# Mutating a minibinder against an anti-sigma regulatory factor

The target is an anti-sigma regulatory factor (Ser/Thr protein kinase) from Selenomonadaceae, or possibly one domain of it.

Target sequence: MYKELITAAKVENLAAVNDFVEGLLADTDCSSKTQMQIELVVEEIFVNIASYAYGGGEGEAILRGRILEAPLGLELIFMDKGAPYDPLARTDPDVNAAMEDRGIGGLGIFLVKKNVDAIKYAYQDGQNILSICKYF

Starting minibinder: DDEEEEYDEEEVEEIFEKMEEEDNDLESIREKLRKLRLLLAYLRKELAKSDDDKAKEILKSIERAEFFVEFYRIEMLDLFEEED

Predicted starting complex, target first:
């Protein structure tokens, strides 16, 4: 069963995103370290969507989350209808399209990868879909 | 319902002065990153509206904020490894 948040893809809405994630974790025995790792990962992913998915335009980010069983953990799915952008392919030569805001600062996605147990990107039906899993 | 963030020149400089302070815990770094990201969102909107005379100063502030974001990402990775 997924819980869902729909919010404008703007950095100013990061607090609402954090509240959503904290709500998913509230009834779990997730450690403080693991919760911090999840929140930092979420912040990097959401800020990336807010910064790049819609260019200078407006759009939404859709988050879905659930608690996994066996093993216990969290699954989060981030979706947007912006331009295709695969954060896992940072060395993508498409830098010719938006050089100044592409491929710079690859440490954000590196931090995400270091702090999750699984990460997957897909572009389907006009949507960027990024899923992560973190086991407790 | 989000609030528009606006910054005058004094507020921008105060943010950067705080980025020069040395902090070693994850929560303080997370707060610095939050402030930098909000500042960057504001500066990028201002850059899009600016004419040529203001754009140069805005770009300098953007570059400085981006430097601090990368710096604090490195600090955060190091601290997670220390806690393991």
């Amino acid at each position: 069963m997924y819980k869902e948040l729909i919010t404008a893809a703007k950095v100013e809405n990061l607090a609402a995103v954090n509240d959503f994630v904290e709500g998913l974790l509230a009834d779990t025995d997730c450690s403080s370290k693991t919760q911090m790792q999840i929140e930092l990962v979420v912040e990097e992913i959401f800020v990336n969507i807010a910064s790049y998915a819609y260019g200078g335009g407006e759009g939404e980010a859709i988050l879905r989350g659930r608690i996994l069983e066996a093993p216990l953990g969290l699954e989060l799915i981030f979706m947007d209808k912006g331009a295709p952008y695969d954060p896992l392919a940072r060395t993508d030569p498409d830098v010719n399209a938006a050089m100044e805001d592409r491929g710079i600062g690859g440490l954000g996605i590196f931090l995400v990868k270091k702090n999750v147990d699984a990460i997957k990107y897909a572009y389907q039906d006009g949507q960027n879909i990024l899923s992560i899993c973190k086991y407790f | 319902d989000d609030e528009e963030e606006e910054y005058d020149e004094e507020e921008v400089e105060e943010i950067f002065e705080k980025m020069e302070e040395e902090d070693n815990d994850l929560e303080s770094i997370r707060e610095k990153l939050r402030k930098l990201r909000l500042l960057l969102a504001y500066l990028r909107k201002e850059l899009a509206k600016s004419d040529d005379d203001k754009a140069k100063e805005i770009l300098k502030s953007i570059e400085r904020a981006e430097f601090f974001v990368e710096f604090y990402r490195i600090e955060m990775l190091d601290l997670f490894e220390e806690e393991d």

Every structure and outcome here was predicted by a model, and none was measured in an experiment.

## Round 1: R37M

We began on the binder's second helix with R37M. The arginine formed salt bridges with the target's E43 and E44 and lay against its V47.

The mutation was predicted to be deleterious. Methionine kept the V47 contact but had no charge to offer the glutamates, which suggests that this acidic patch needs a positive partner. We kept the starting design as the running best.

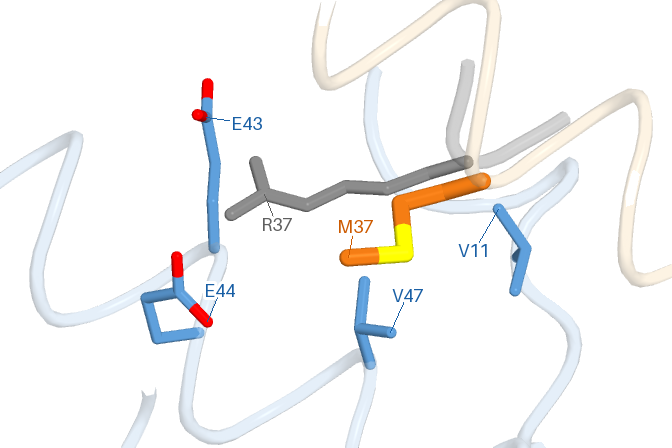
R37M beside target residues V11, E43, E44 and V47, with the old side chain in gray, the new one in orange and the target's residues in blue. Only one of the repeated predictions is pictured each time, with dashes for its possible hydrogen bonds; the text follows the consensus of the predictions, so the two can differ.

## Round 2: L38N/R44H

Next came L38N/R44H, on the same helix. The binder's L38 rested against the target's V11 and E12, while its R44 only grazed the target's S51 and Y52.

Predicted binding was much weaker, and we dropped the pair. The variant could not be placed reliably on the target, so there were no new contacts to interpret. Putting a polar amide next to V11 may have been costly, but either mutation could have been responsible.

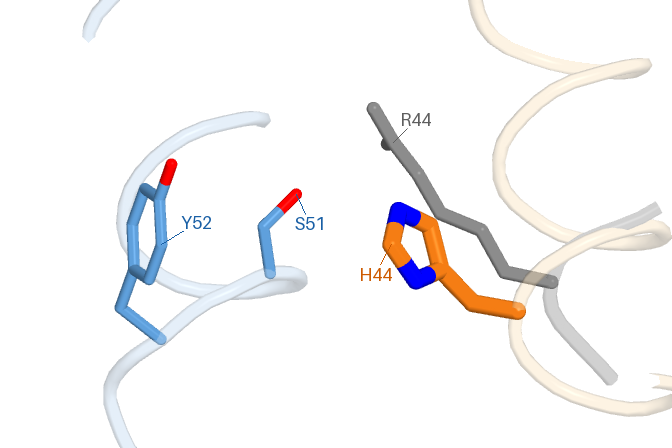
R44H, shown with target residues S51 and Y52.

## Round 3: E83T

E83T took us to the binder's C-terminal tail, where the glutamate just brushed the target's K33.

This was predicted to be neutral. Threonine made no lasting contact with the target, and the glutamate had probably contributed little despite the nearby positive charge. The running best stayed as it was.

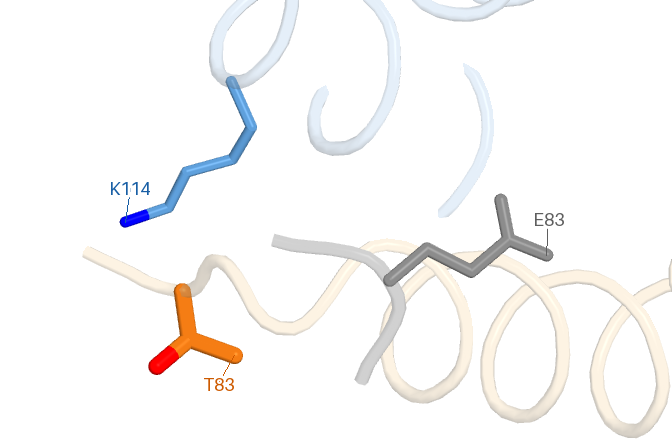
E83T with target residue K114, the old binder laid onto the new pose.

## Round 4: L77Y/F80I

Now to the binder's third helix and L77Y/F80I. L77 sat against the target's F110, L111 and K114, and F80 covered its M36, Q37 and L40.

The pair was computed to be neutral and was not carried forward. Y77 met L111 and N115, while I80 kept the phenylalanine's partners. The binder's E83 picked up the target's M36, and its M76 lost L111. The patch seemed able to accommodate other bulky side chains, although a gain at one position could have hidden a loss at the other.

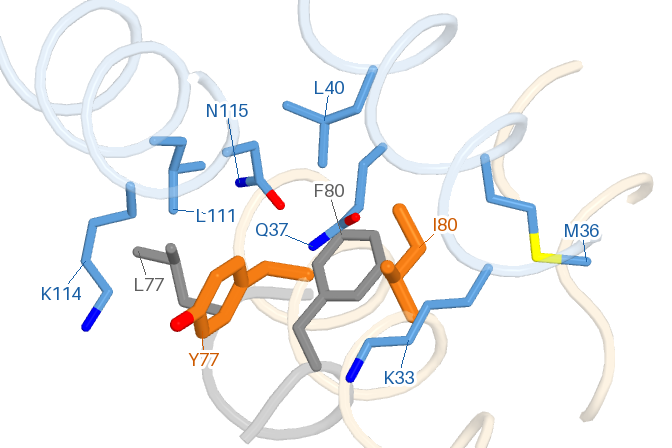
L77Y/F80I among target residues K33, M36, Q37, L40, L111, K114 and N115.

## Round 5: D2N/L77V

D2N/L77V combined a mutation near the binder's N-terminus, where D2 had no regular partner on the target, with another at the leucine facing the target's F110, L111 and K114.

This variant was expected to be a much weaker binder, and we left it behind. Neither new residue held a contact, and the pose shifted: the binder's R30 lost the target's L40, and its R73 lost L107 and G108. Valine was probably too short for a patch that leucine and tyrosine could both reach, though D2N was never tested separately.

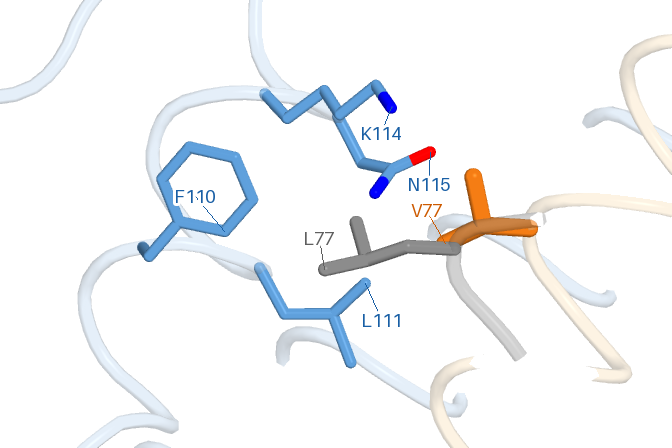
L77V, shown with target residues F110, L111, K114 and N115.

## Round 6: R44Y

R44Y changed just the binder arginine that skimmed the target's S51 and Y52.

The model computed it to be unfavorable, so the arginine stayed. Tyrosine found no persistent contact, even with the target's own aromatic ring nearby. The loss of so light a touch does not readily explain the result.

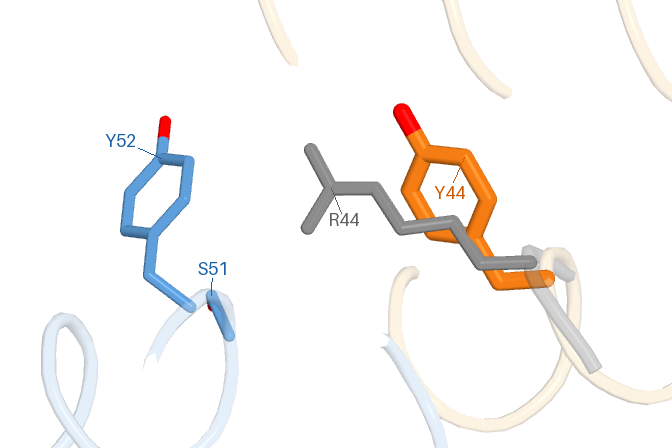
R44Y near target residues S51 and Y52.

## Round 7: F80Y

With F80Y, we added a single hydroxyl to the binder ring that lay over the target's M36, Q37 and L40.

It was predicted to be strongly deleterious, and we discarded it. No dependable binding pose emerged. One plausible reading is that this largely nonpolar spot, which had accepted isoleucine in round 4, lacked either the room or a hydrogen-bond partner for the hydroxyl.

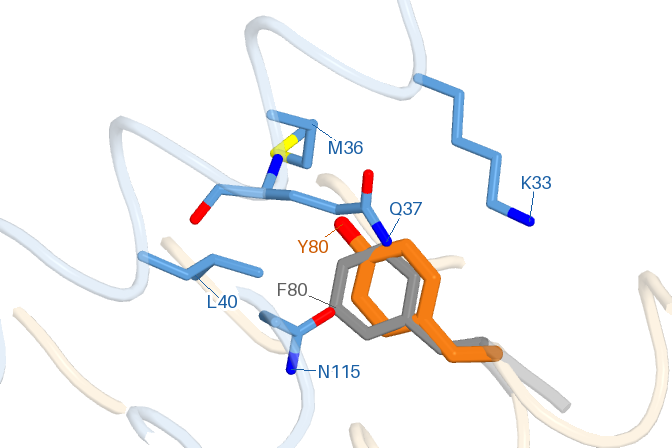
F80Y with target residues K33, M36, Q37, L40 and N115, the variant laid onto the earlier design's pose.

## Round 8: E27D

E27D shortened an acidic side chain on the binder's second helix, one that leaned against the target's M36.

Predicted binding was essentially unchanged. Aspartate only just reached M36, so that contact was probably a minor one. We continued with the starting design.

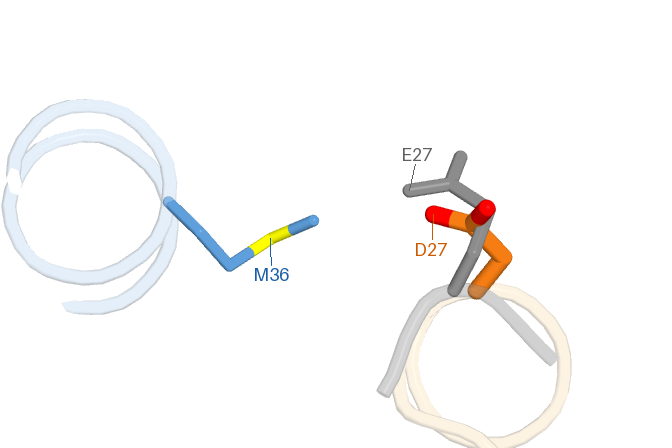
E27D next to target residue M36.

## Round 9: L38R

We returned to the binder's L38, which lay against the target's V11 and E12, this time with L38R.

The mutation was computed to be highly unfavorable, and leucine remained. You might have expected arginine to pair with E12, but the model could not settle on a pose. Together with round 2, this suggested that the position needs a nonpolar side chain against V11.

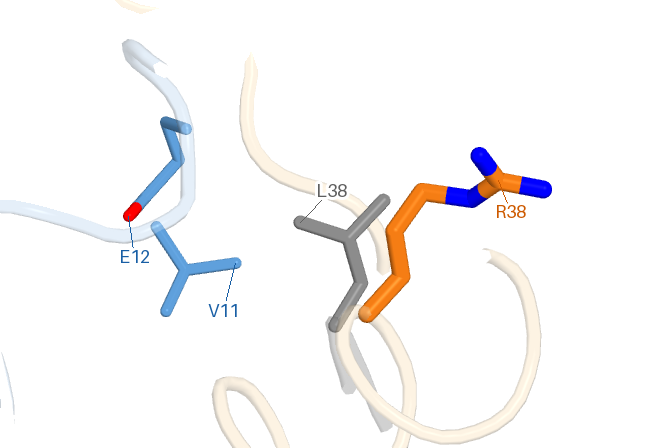
L38R, shown with target residues V11 and E12.

## Round 10: D84S

D84S altered the binder's last residue, an aspartate in glancing contact with the target's K33.

The change was predicted to be neutral and was not kept. Serine touched K33 just as lightly, so the side-chain charge at this tip seemed to matter little.

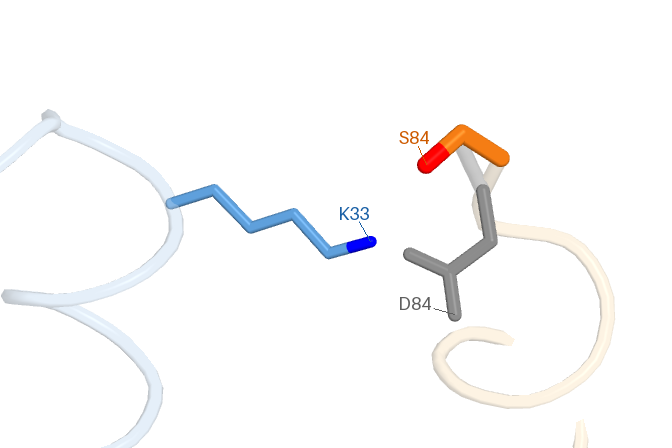
D84S beside target residue K33.

## Round 11: R44I

R44I put a branched, nonpolar side chain in place of the binder arginine at the fringe of the target's S51 and Y52.

Predicted binding was far weaker, and we set it aside. The variant had no trustworthy pose. As with tyrosine, the arginine's faint contacts do not account for the result. Its charge, or its role in the binder's own helix, may have mattered more.

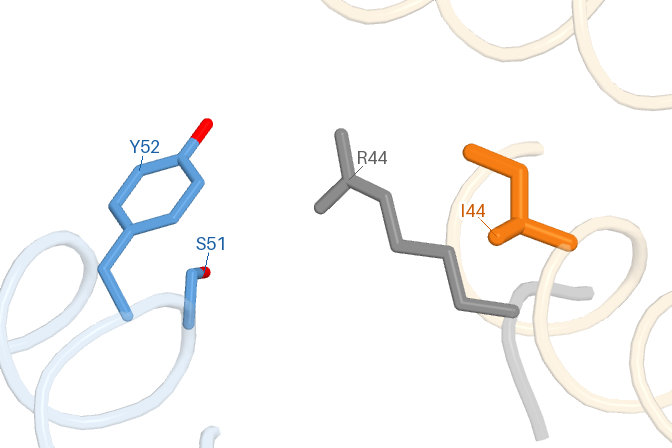
R44I with target residues S51 and Y52, the variant laid onto the earlier design's pose.

## Round 12: E83M

Back in the binder's tail, E83M replaced the glutamate that made passing contact with the target's K33.

This mutation was predicted to be beneficial, and the variant became the running best. Methionine settled against K33, and the binder's F80 now reached that lysine too. Remember that lysine has a long hydrocarbon stem beneath its charge. A long, flexible, nonpolar side chain could probably lie along it in a way that glutamate and the short threonine could not.

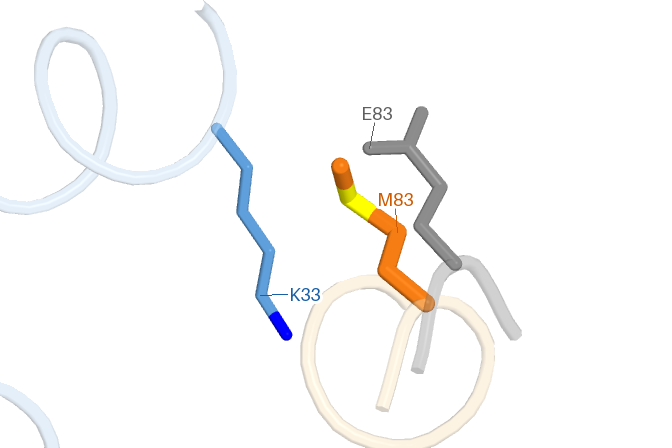
E83M next to target residue K33.

## Round 13: E63Y/R73K

On that new background we tried E63Y/R73K, both in the binder's third helix. E63 had no sustained contact with the target. R73 formed a salt bridge with the target's E44 and ran alongside L107, G108 and L111.

The pair was expected to give a weaker binder and was not adopted. Y63 found no partner. K73 retained the salt bridge and L111 but lost L107 and G108, and the binder's F80 lost the target's K33. Arginine's broad, flat end probably supplied packing that lysine could not, though E63Y may also have contributed.

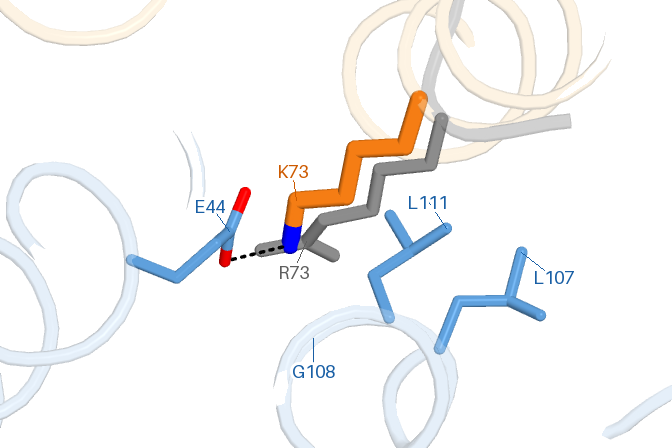
R73K among target residues E44, L107, G108 and L111.

## Round 14: R30T/R44Q

R30T/R44Q removed two arginines from the binder's second helix. R30 formed salt bridges with the target's E39 and E43 and touched L40, while R44 lightly brushed S51.

Together they were computed to be unfavorable, leaving the running best unchanged. Neither new side chain stayed in contact. Interestingly, the binder's R34 took over salt bridges to E39 and E43, which may have softened the loss. Since other replacements of R44 had been predicted to hurt on their own, we could not blame R30T alone.

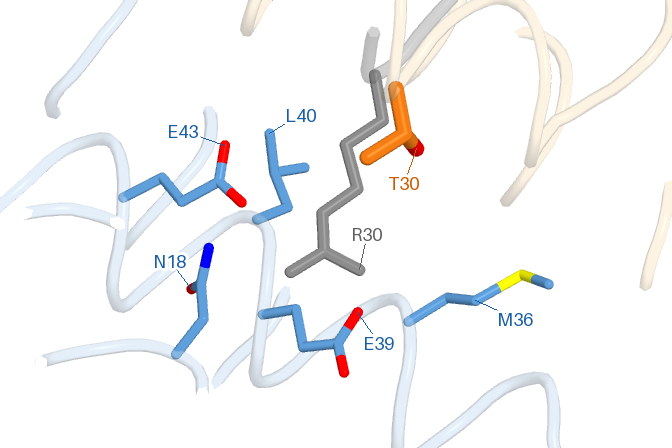
R30T, shown with target residues N18, M36, E39, L40 and E43.

## Round 15: E70D/R73A

E70D/R73A shortened two side chains on the binder's third helix. E70 rested on the target's L107, and R73 spanned its L107, G108 and L111 while pairing with E44.

The variant was predicted to be severely deleterious, and we abandoned it. D70 touched M99 and L107, but A73 kept only L111. Farther along, the binder's M76 and F80 lost the target's L40, and its E81 lost a salt bridge to K114. Removing the arginine probably loosened this whole stretch, although the two mutations were not separated.

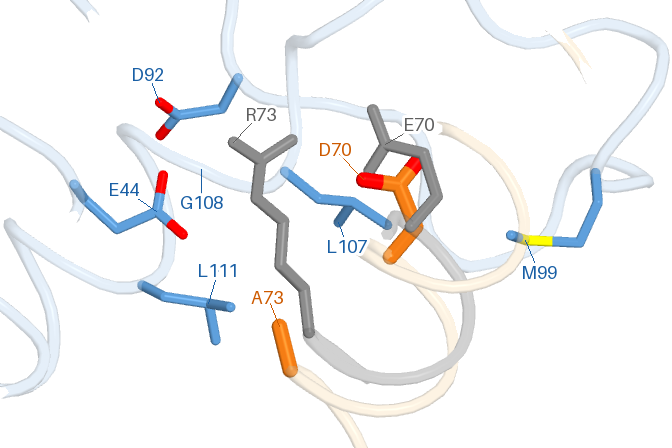
E70D/R73A with target residues E44, D92, M99, L107, G108 and L111.

## Round 16: I74L

I74L moved the branch point of a third-helix side chain that contacted the target's R102 and L107.

It was computed to be neutral, so isoleucine stayed. Leucine kept both partners and also reached the target's V95. Either shape seemed to fit, and the added contact brought no predicted gain.

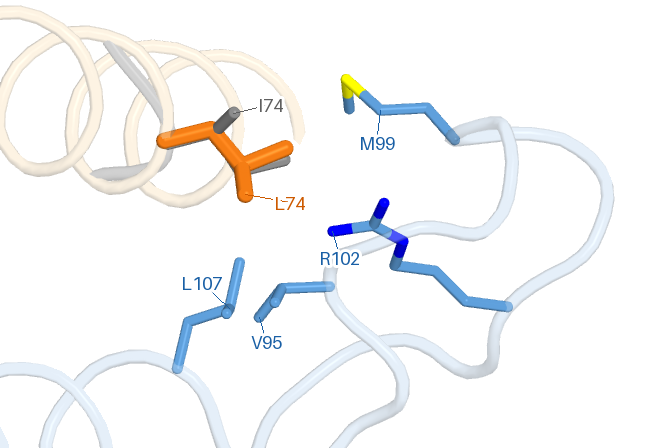
I74L among target residues V95, M99, R102 and L107.

## Round 17: K45R/F67W

K45R/F67W changed one residue on the binder's second helix and one on its third. Neither K45 nor F67 had been in consistent contact with the target.

Predicted binding was stronger, and both mutations joined E83M in the running best. R45 formed a salt bridge with the target's E12, W67 lay against its M99, and the binder's E5 gained a backbone hydrogen bond to E12. The larger side chains probably extended the interface, matching charge to an acid and an aromatic ring to a methionine. We could not say how much each contributed.

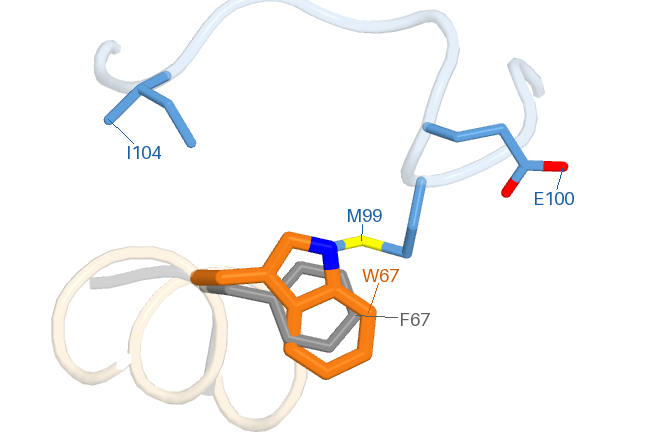
F67W near target residues M99, E100 and I104.

## Round 18: E70N/D84N

E70N/D84N replaced two of the binder's acids with amides. In the running best, E70 hydrogen-bonded to the backbone of the target's G105 and touched L107, while D84 formed a salt bridge with its K33.

The pair was predicted to be neutral and was not retained. N70 kept L107 but lost the backbone bond, and N84 hydrogen-bonded to K33. Neither negative charge appeared essential, consistent with the serine tried earlier at position 84.

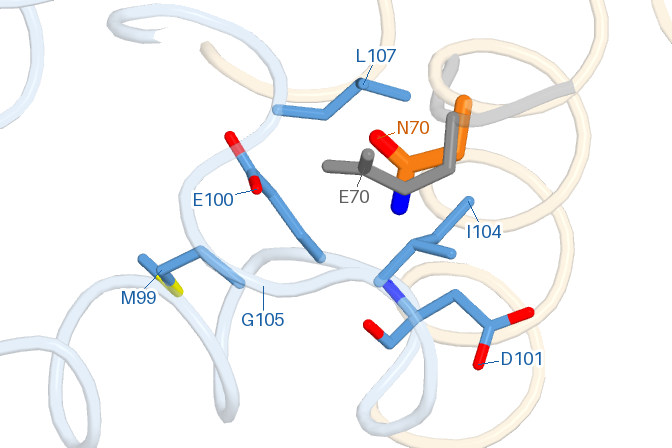
E70N with target residues M99, E100, D101, I104, G105 and L107.

## Round 19: F80L

F80L swapped a ring for a smaller, branched side chain on the binder's third helix. The phenylalanine contacted the target's K33, M36, Q37 and L40.

This variant was expected to be a stronger binder and became the running best. Yet L80 touched only L40, and the binder's R73 lost the target's L111, so the contacts do not explain the gain. A compact nonpolar side chain may simply have fitted more comfortably, which would agree with isoleucine being tolerated and the larger, more polar tyrosine faring badly.

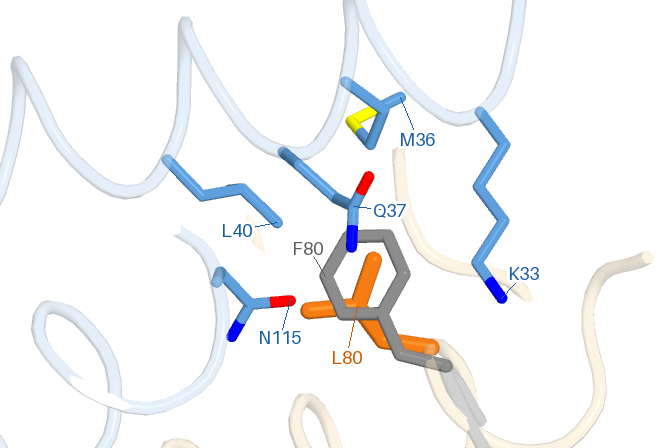
F80L among target residues K33, M36, Q37, L40 and N115.

## The final design

The best design overall carried K45R/F67W/F80L/E83M. Its predicted binding was much stronger than that of the starting design, and its interface was modelled with confidence.

Final sequence: DDEEEEYDEEEVEEIFEKMEEEDNDLESIREKLRKLRLLLAYLRRELAKSDDDKAKEILKSIERAEWFVEFYRIEMLDLLEEMD

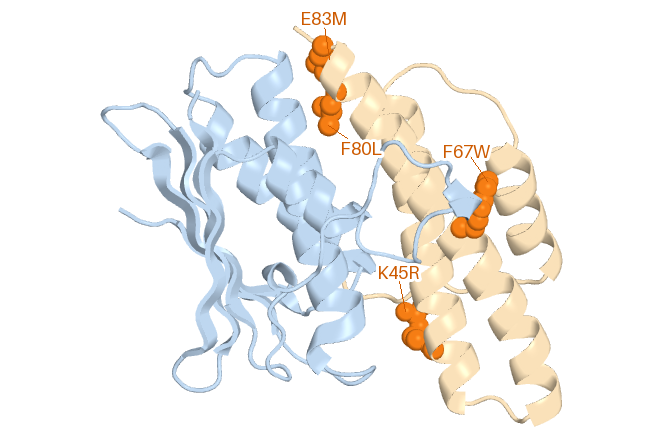
The whole final complex, with the target in pale blue, the binder in pale orange and the side chains that differ from the start as orange spheres.

## What this target wants from a binder

So what did the predictions favor? First, arginines facing the target's acidic helix: the binder's R30 against E39 and E43, R37 against E43 and E44, and R73 against E44, where it also lay along L107 and G108. The evidence was cleanest for R37, which was mutated alone. The binder's R44, which ended up hydrogen-bonded to the target's Y52, was also worth keeping, since every variant that replaced it had weaker predicted binding.

Second, they favored nonpolar side chains of suitable size: leucine at binder position 38 against the target's V11, isoleucine or leucine at 74 against L107, a residue with leucine's reach at 77 against F110 and L111, and leucine at 80 beside M76, both against L40.

Third, they favored additions at the edges: methionine at binder position 83 along the target's K33 and, tested only as a pair, R45 against E12 and W67 against M99. Binder positions 27, 70 and 84 tolerated the small polar replacements seen in the neutral rounds.

The predictions argued against removing those arginines, putting polar or charged residues at 38, placing tyrosine at 80 and, probably, shortening 77 to valine. Fit seemed to matter more than the number of residues touched, since L74 reached more of the target with no predicted gain, while L80 reached less and was computed to be favorable.